Mutations in an antibody Fv directed at a bacterial HTH arsR-type domain-containing protein

Target sequence: MPHDDDAVWRALANPLRRAILDVLRTGPRTTGELVEALETSRHVVMQHLGVLREADLVLVEPRGRKRVNHLNPVPIQQIHQRWVAHYEENWAAALVGLKHAVEGAGQEDEDVG

Starting Fv: VH: EVQLQQSGAELVKAGASVKLSCPASGLDFTELWLHWVKQRPEQGLEWIGRIDLYDGDTKFDPKFQGKATITADTSSNTAYLQLSSLTSEDTAVYYCARFSAVKETYWGQGTTLTVSS VL: DIQMTQSSSSFSVSLGDRVTITCKATEDVANLLAWYQQKPGSAPRLLISGGTTLSTGVPSRFSGSGSGKDYTLSITSLQTEDVATYYCQQHLNLPATFGGGTKLEIK

The predicted pose of the binder on its target:
């Protein structure tokens, strides 16, 4: 399924959902384990997990009667490649331009201090 | 609003047991964990354990296994910390607390336990 | 068990100083980290939850930062009422361990 950028951004725009993802970054957790770590209502955690699953940020592994939640980093990596990487390239070009301007204009004028 | 009104100071002889209480009011039904924390005089904070007030499930730091017991009375919304075989190392202030990553944290005022030889 | 280490047990500070207290975990604690202020004879007071979120009623001169294993509490423009002991605590895994504490003293 292609990732909907709007769904991913909307899913990330909530502090509890970000906290869930942060916990899952350290390893997979059952819903009960998430509820205990966050010490908030099970119903609220389940609601937010639904949103995260719909955005493909969380995958569920059945393990007997338990369901284990896993972080799926792919949608985050896609946002990084589309947005962040392009801005990093622009800053690199700007810094190279600044370096050339400083080196061409006044390298004889070395900073004394 | 959560209020944790701990029992008063205790002076107890070494070798005895003591049971400290933490009546809680204003608890949200969906957030039912109470924690116990120890602080020896002029020392840091030590996590002892916690109880899930919904089903009585407990977990402890291994250092307190066999020393501490945590129970609750759901009809009075009260958690208890029992300490057995008291020694001078058990002289401390004991706090009950409600922690949360996303909601407000509440601490009881602490109960001072003094163990006399 | 996750161990929490605060970089210094005490600081001698002056009024108006910027003070930085660091806390290092042995494992990634996923921003499930709190900072407390404790004055003698009182229970700890929550300052920061989730690594960065200022608790209600805490002055804005307090701030928290960091992620993963490394967290920082900052106090800008230190006031006399900020003389206290400061503790970090992780909530990711039980036991929910505390740092050893950092005591601020006016020099």
């Amino acid at each position: 399924m292609p990732h909907d950028d709007d769904a991913v951004w909307r899913a990330l725009a909530n502090p509890l959902r970000r906290a869930i993802l942060d916990v899952l970054r350290t390893g997979p957790r059952t819903t009960g384990e998430l509820v205990e770590a966050l010490e908030t209502s099970r119903h609220v955690v389940m609601q937010h997990l639904g949103v995260l699953r719909e955005a493909d940020l969380v995958l569920v592994e059945p393990r007997g009667r338990k369901r284990v939640n896993h972080l799926n980093p792919v949608p985050i990596q896609q946002i990084h490649q589309r947005w962040v990487a392009h801005y990093e390239e622009n800053w690199a070009a700007a810094l190279v331009g600044l370096k050339h301007a400083v080196e061409g204009a006044g390298q004889e004028d070395e900073d004394v201090g | 609003e959560v209020q944790l009104q701990q029992s008063g100071a205790e002076l107890v002889k070494a070798g005895a047991s003591v049971k400290l209480s933490c009546p809680a009011s204003g608890l949200d039904f969906t957030e039912l964990w109470l924690h116990w924390v120890k602080q020896r005089p002029e020392q840091g904070l030590e996590w002892i354990g916690r109880i899930d007030l919904y089903d009585g499930d407990t977990k402890f730091d291994p250092k307190f296994q066999g020393k501490a017991t945590i129970t609750a009375d759901t009809s009075s919304n009260t958690a208890y910390l029992q300490l057995s075989s008291l020694t001078s190392e058990d002289t401390a202030v004991y706090y009950c607390a409600r922690f949360s990553a996303v909601k407000e944290t509440y601490w009881g005022q602490g109960t001072t336990l003094t163990v006399s030889s | 068990d996750i161990q929490m280490t605060q970089s210094s047990s005490s600081f001698s500070v002056s009024l108006g100083d910027r003070v930085t207290i660091t806390c290092k975990a042995t494992e990634d604690v996923a921003n499930l980290l709190a900072w407390y202020q404790q004055k003698p004879g009182s229970a700890p007071r929550l300052l920061i939850s989730g690594g960065t979120t200022l608790s209600t009623g805490v002055p804005s001169r307090f701030s928290g930062s960091g992620s993963g294993k490394d967290y920082t509490l900052s106090i800008t423009s230190l006031q006399t009422e900020d003389v206290a002991t400061y503790y970090c605590q992780q909530h990711l895994n039980l036991p929910a361990t505390f740092g050893g504490g950092t005591k601020l003293e006016i020099k």

The site comprised a mostly helical target surface and the loop at Glu39 to Ser41, with residues numbered sequentially along each chain. Initially, heavy-chain Trp33 lay against target Val35, Glu36 and Glu39, while heavy-chain His35 hydrogen-bonded to Glu39 and heavy-chain Arg50 formed a salt bridge with Glu36. Light-chain Asp28 paired with target Arg25, light-chain Ala30 and Asn31 met target Asp22, and light-chain Leu32 and Leu92 both contacted target Val23. All structures and binding outcomes here came from prediction, not measurement.

1. For heavy-chain lysine 103 to glutamate, the model expected binding to rise. This CDR-H3 lysine had grazed target Thr40, and the glutamate made no stable contact here, so the contacts did not explain the gain. The candidate became the incumbent.

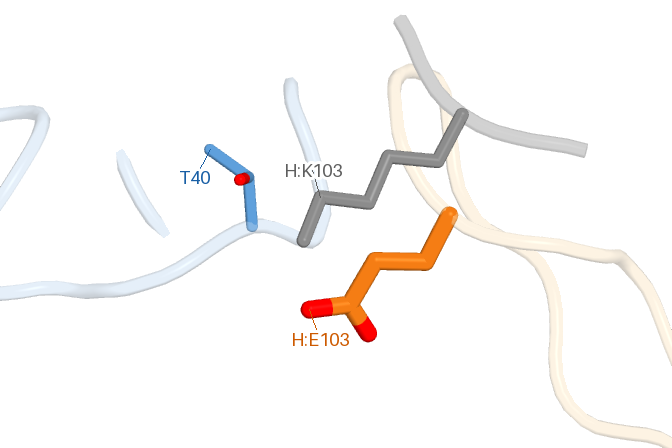
Heavy-chain lysine 103 (gray) to glutamate (orange), with target Thr40 (blue). Here and below, any dashes link polar atoms that lie close in one sampled model; the discussion ignores those that don't recur across predictions.

2. Heavy-chain tryptophan 33 to leucine with arginine 50 to lysine was predicted to leave the Fv about as able to bind. In CDR-H1, the smaller leucine kept target Glu36 but lost Val35. In CDR-H2, lysine preserved the salt bridge to target Glu36, suggesting that either positive side chain could serve. The incumbent was retained.

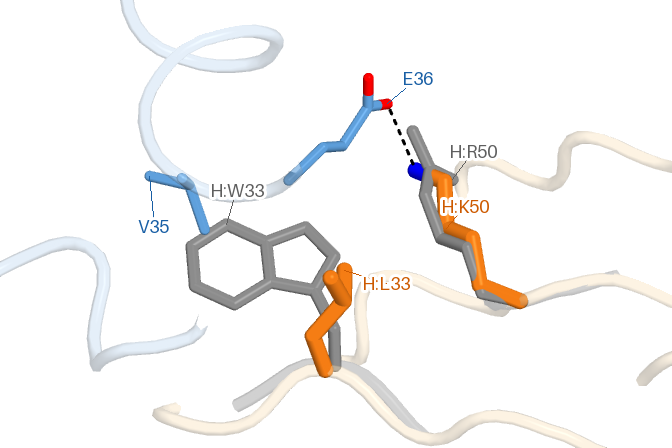
Heavy-chain tryptophan 33 to leucine and arginine 50 to lysine, with target Val35 and Glu36 and the old binder overlaid on the new pose.

3. Due to heavy-chain glutamate 31 to isoleucine and light-chain leucine 92 to lysine, the modelled interaction was severely undermined. In CDR-L3, lysine gave up the leucine's packing against target Val23 and Thr26. The pose shifted, and although the CDR-H1 isoleucine reached target Ser41 and Val44, heavy-chain Arg50 lost its salt bridge. Neither mutation could be blamed alone, and both were dropped.

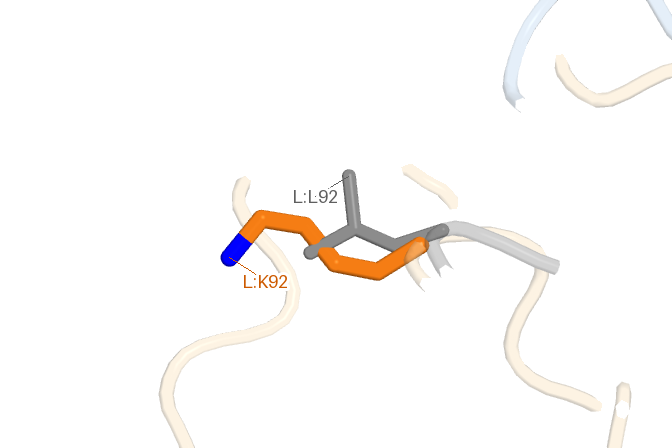
Light-chain leucine 92 to lysine, with the old binder overlaid on the new pose.

4. Heavy-chain alanine 101 to tryptophan was examined with light-chain leucine 92 to tryptophan, and the prediction was reduced binding. The light-chain tryptophan kept target Val23 and Thr26 and added Arg29. The CDR-H3 tryptophan still touched target Leu38 but lost alanine's backbone hydrogen bond to it, and heavy-chain Ser100 lost its bond to the target Glu39 backbone. Added bulk may have disturbed this close fit, and the pair was discarded.

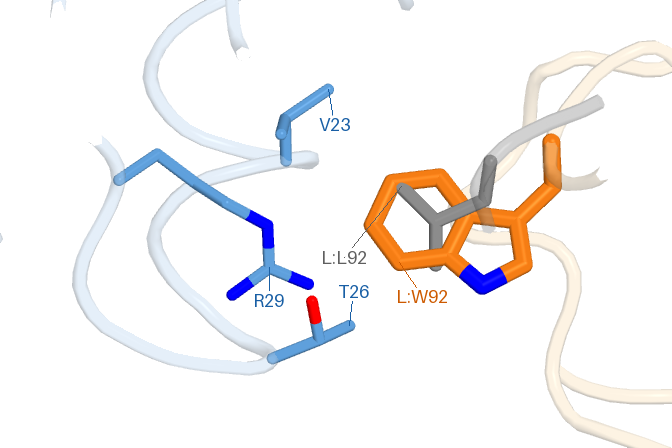
Light-chain leucine 92 to tryptophan, with target Val23, Thr26 and Arg29.

5. With light-chain leucine 94 to serine applied, predicted binding was maintained. A glancing CDR-L3 contact with target Glu36 became a hydrogen bond, while heavy-chain Val102 lost contact with target Thr40. Such a bond competes with water and may have added little. The incumbent stood.

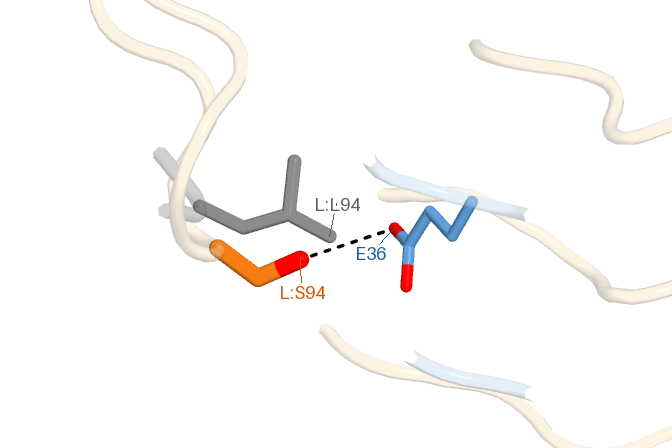
Light-chain leucine 94 to serine, with target Glu36.

6. Under heavy-chain phenylalanine 99 to serine and light-chain leucine 92 to proline, the interaction was computed to be strongly disfavoured. Serine lost the ring's faint contact with target Glu39, and proline exchanged packing against target Val23 and Thr26 for a backbone hydrogen bond to Arg29. The pose moved, perhaps because two sizeable hydrophobic side chains had gone. Neither mutation was kept.

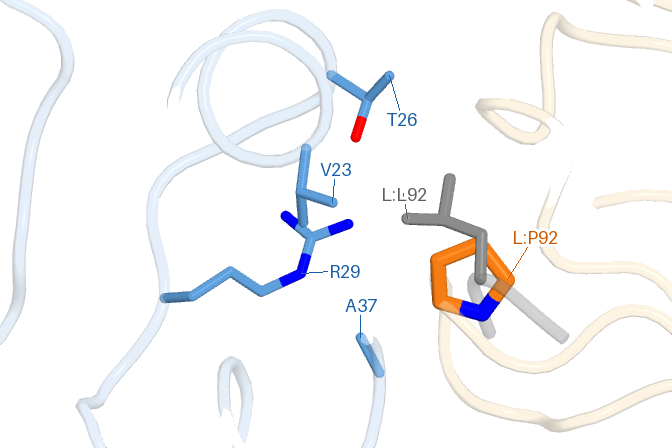
Light-chain leucine 92 to proline, with target Val23, Thr26, Arg29 and Ala37.

7. For heavy-chain threonine 30 to alanine and tryptophan 33 to phenylalanine, the model expected binding to rise. Position 30 had no lasting target contact in either form. The incumbent's tryptophan had covered only target Val35 and Glu36, whereas phenylalanine also reached Glu39, whose backbone gained a hydrogen bond from heavy-chain Arg98. The smaller ring may have fitted better, although its effect was not isolated. Both CDR-H1 mutations were carried forward.

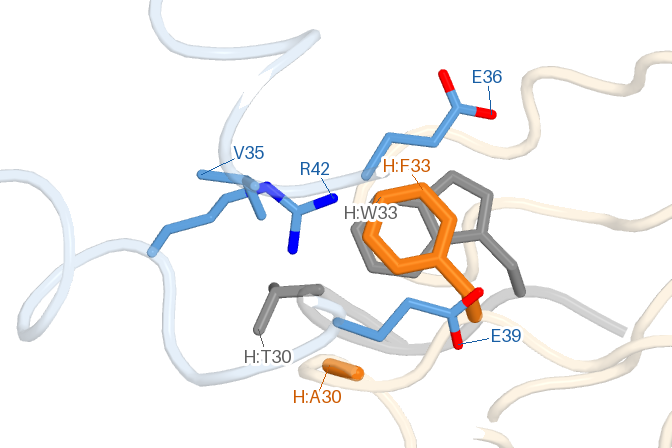
Heavy-chain tryptophan 33 to phenylalanine and threonine 30 to alanine, with target Val35, Glu36, Glu39 and Arg42.

8. Heavy-chain valine 102 to leucine with light-chain asparagine 93 to leucine was predicted to leave binding much as it was. The heavy-chain residue kept target Leu16 and traded Thr40 for Pro15, while the light-chain residue lost its hydrogen bond to target Arg29. These effects may have been small or offsetting, and the incumbent remained.

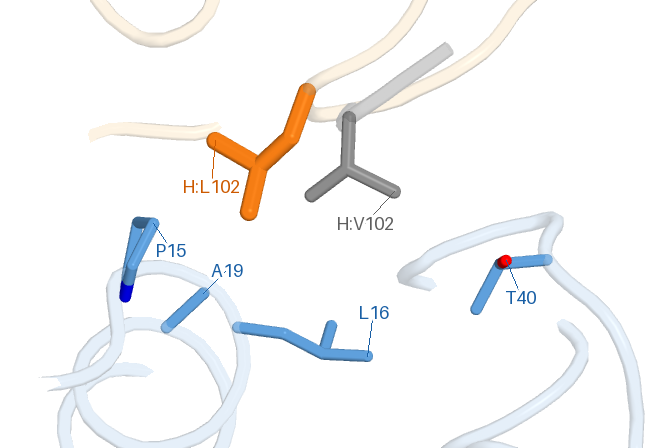
Heavy-chain valine 102 to leucine, with target Pro15, Leu16, Ala19 and Thr40.

9. After heavy-chain arginine 98 to histidine, the modelled interaction was undisturbed. The arginine's hydrogen bond to the target Glu39 backbone gave way to a marginal contact, suggesting that this CDR-H3 bond was dispensable. The mutation was not adopted.

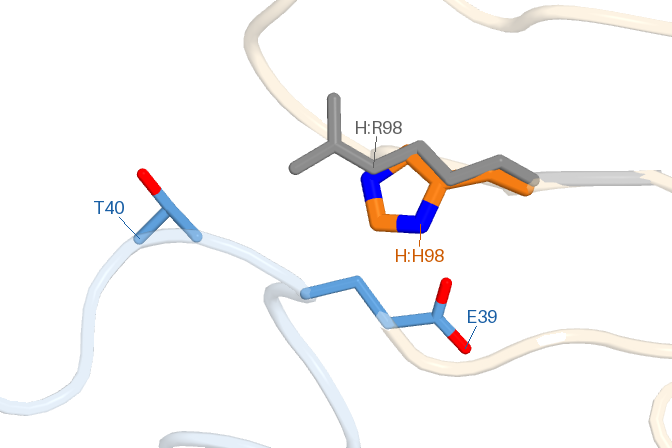
Heavy-chain arginine 98 to histidine, with target Glu39 and Thr40.

10. Heavy-chain tyrosine 54 to glutamate was examined, and the prediction was reduced binding. The CDR-H2 tyrosine had brushed target Arg42, but glutamate formed no salt bridge there despite its complementary charge. The incumbent's hydrogen bonds from heavy-chain Arg98 and Glu103 to target Glu39 and Thr40, respectively, also disappeared, so the cost may have been indirect. Tyrosine was retained.

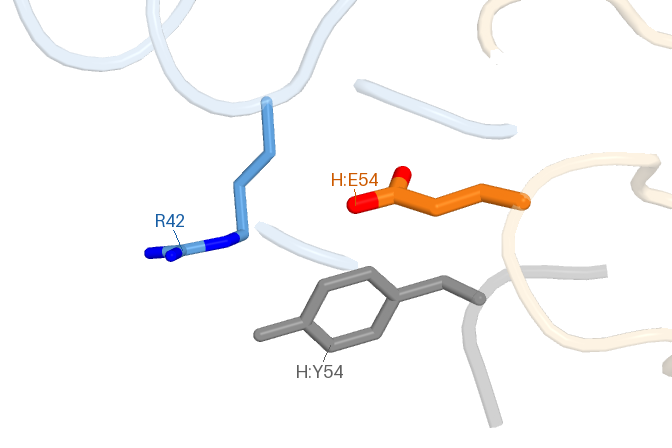
Heavy-chain tyrosine 54 to glutamate, with target Arg42.

11. With heavy-chain arginine 50 to tyrosine applied, predicted binding was reduced. Tyrosine rested against target Glu36 but could not replace the salt bridge. Together with the tolerated lysine of candidate 2, this implied a preference for positive charge, and arginine stayed.

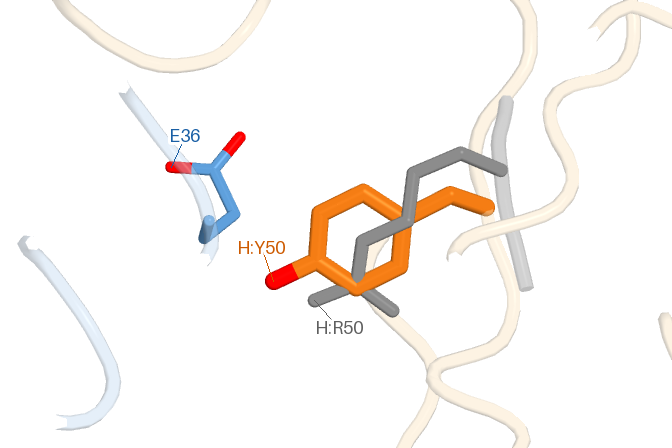
Heavy-chain arginine 50 to tyrosine, with target Glu36.

12. Under heavy-chain serine 100 to asparagine, the interaction was computed to be disfavoured. Asparagine kept the hydrogen bond to the target Glu39 backbone but lost serine's packing against that residue, and heavy-chain Glu103 lost its bond to target Thr40. The larger side chain probably fitted less closely along the target loop, and it was not kept.

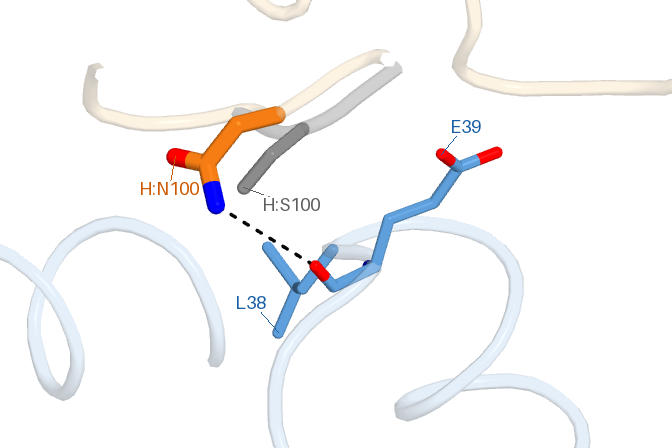
Heavy-chain serine 100 to asparagine, with target Leu38 and Glu39.

13. For light-chain alanine 30 to asparagine, the model expected binding to fall sharply. This CDR-L1 residue stayed against target Asp22 and added hydrogen bonds to its backbone and to target Arg25. However, light-chain Leu32 lost target Val23 and Ala37, and light-chain His91 lost its bond to the Ala37 backbone. The new polar contacts apparently cost more in neighbouring fit than they returned, and alanine was retained.

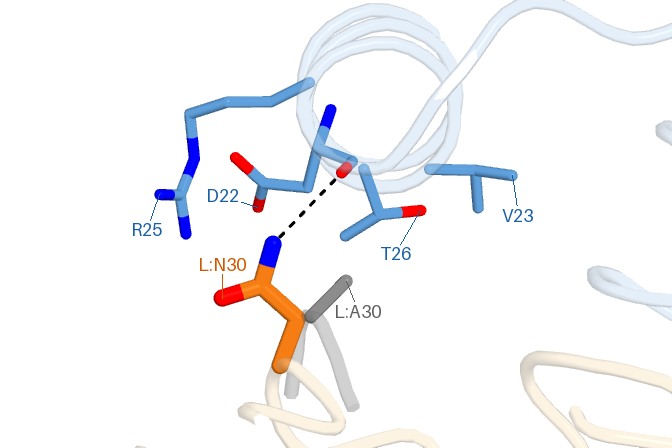
Light-chain alanine 30 to asparagine, with target Asp22, Val23, Arg25 and Thr26.

14. Light-chain aspartate 28 to glutamate was predicted to leave the Fv less able to bind. The CDR-L1 salt bridge to target Arg25 survived, but packing against target Thr26 did not, suggesting that length mattered even with charge conserved. The incumbent stood.

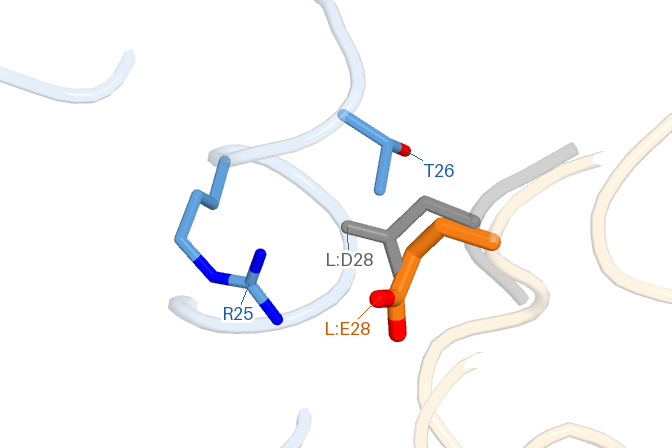
Light-chain aspartate 28 to glutamate, with target Arg25 and Thr26.

15. Due to heavy-chain arginine 50 to proline and tyrosine 54 to isoleucine, the modelled interaction was greatly weakened. Neither new residue held a target contact, so the salt bridge to target Glu36 and the slight contact with Arg42 vanished. Losing the charge plausibly contributed, as in candidate 11, and proline may also have distorted the backbone. Both mutations were dropped.

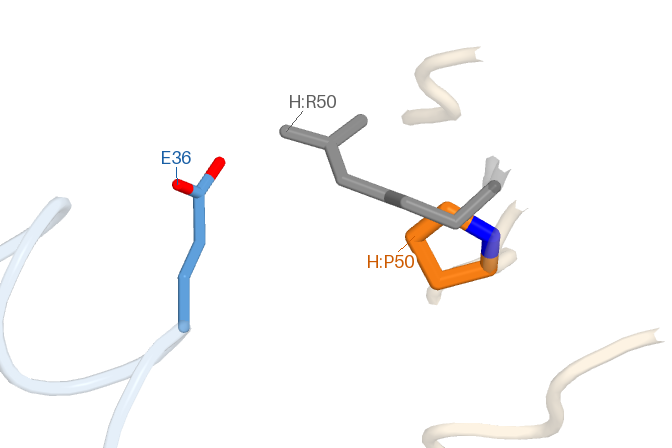
Heavy-chain arginine 50 to proline, with target Glu36.

16. Heavy-chain phenylalanine 99 to tryptophan was examined with glutamate 104 to proline, and the prediction was enhanced binding. Phenylalanine had only skimmed target Glu39, whereas tryptophan, whose ring carries an NH donor, hydrogen-bonded to it. Position 104 had no stable target contact before or after, but proline might have stiffened CDR-H3, so credit could not be assigned. Light-chain Asn31 regained a bond to target Asp22, while light-chain Leu32, His91 and Leu92 lost some contacts. Both mutations were kept.

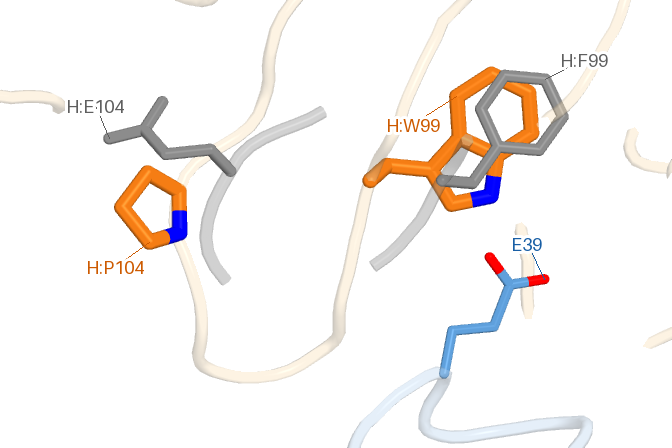
Heavy-chain phenylalanine 99 to tryptophan and glutamate 104 to proline, with target Glu39.

Candidate 16 was the best overall, with predicted binding far better than at the start. It carried five new residues: heavy-chain Ala30, Phe33, Trp99, Glu103 and Pro104.

Final Fv: VH: EVQLQQSGAELVKAGASVKLSCPASGLDFAELFLHWVKQRPEQGLEWIGRIDLYDGDTKFDPKFQGKATITADTSSNTAYLQLSSLTSEDTAVYYCARWSAVEPTYWGQGTTLTVSS VL: DIQMTQSSSSFSVSLGDRVTITCKATEDVANLLAWYQQKPGSAPRLLISGGTTLSTGVPSRFSGSGSGKDYTLSITSLQTEDVATYYCQQHLNLPATFGGGTKLEIK

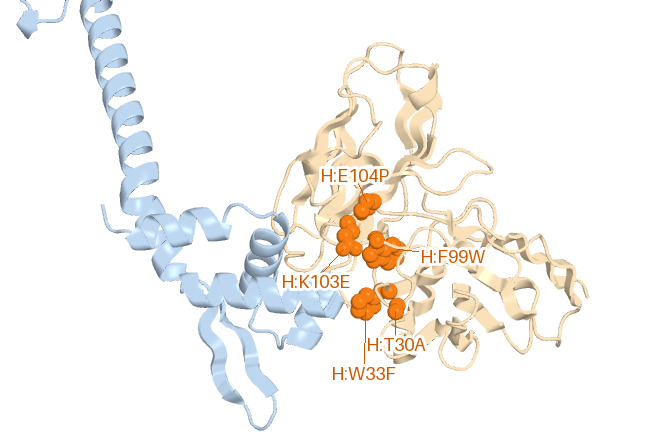
The final complex, with the target pale blue, the binder pale orange and side chains that differ from the start as orange spheres.

The predictions favoured a positive side chain at heavy-chain position 50, facing target Glu36, and the short acid of light-chain Asp28, facing target Arg25. Around target Glu39, they favoured a compact aromatic at heavy-chain position 33 and an aromatic donor at 99, alongside the unchanged His35, although each arrived with a second mutation. Glutamate was preferred to lysine at heavy-chain position 103.

Small residues appeared best at light-chain position 30, heavy-chain position 100 and, less certainly, heavy-chain position 101. Light-chain Leu92 seemed worth keeping against target Val23, since every candidate replacing it fared worse, though none replaced it alone. The predictions argued against removing the positive partner of target Glu36, placing an acid at heavy-chain position 54, or enlarging closely fitted residues to gain hydrogen bonds at the expense of nearby packing.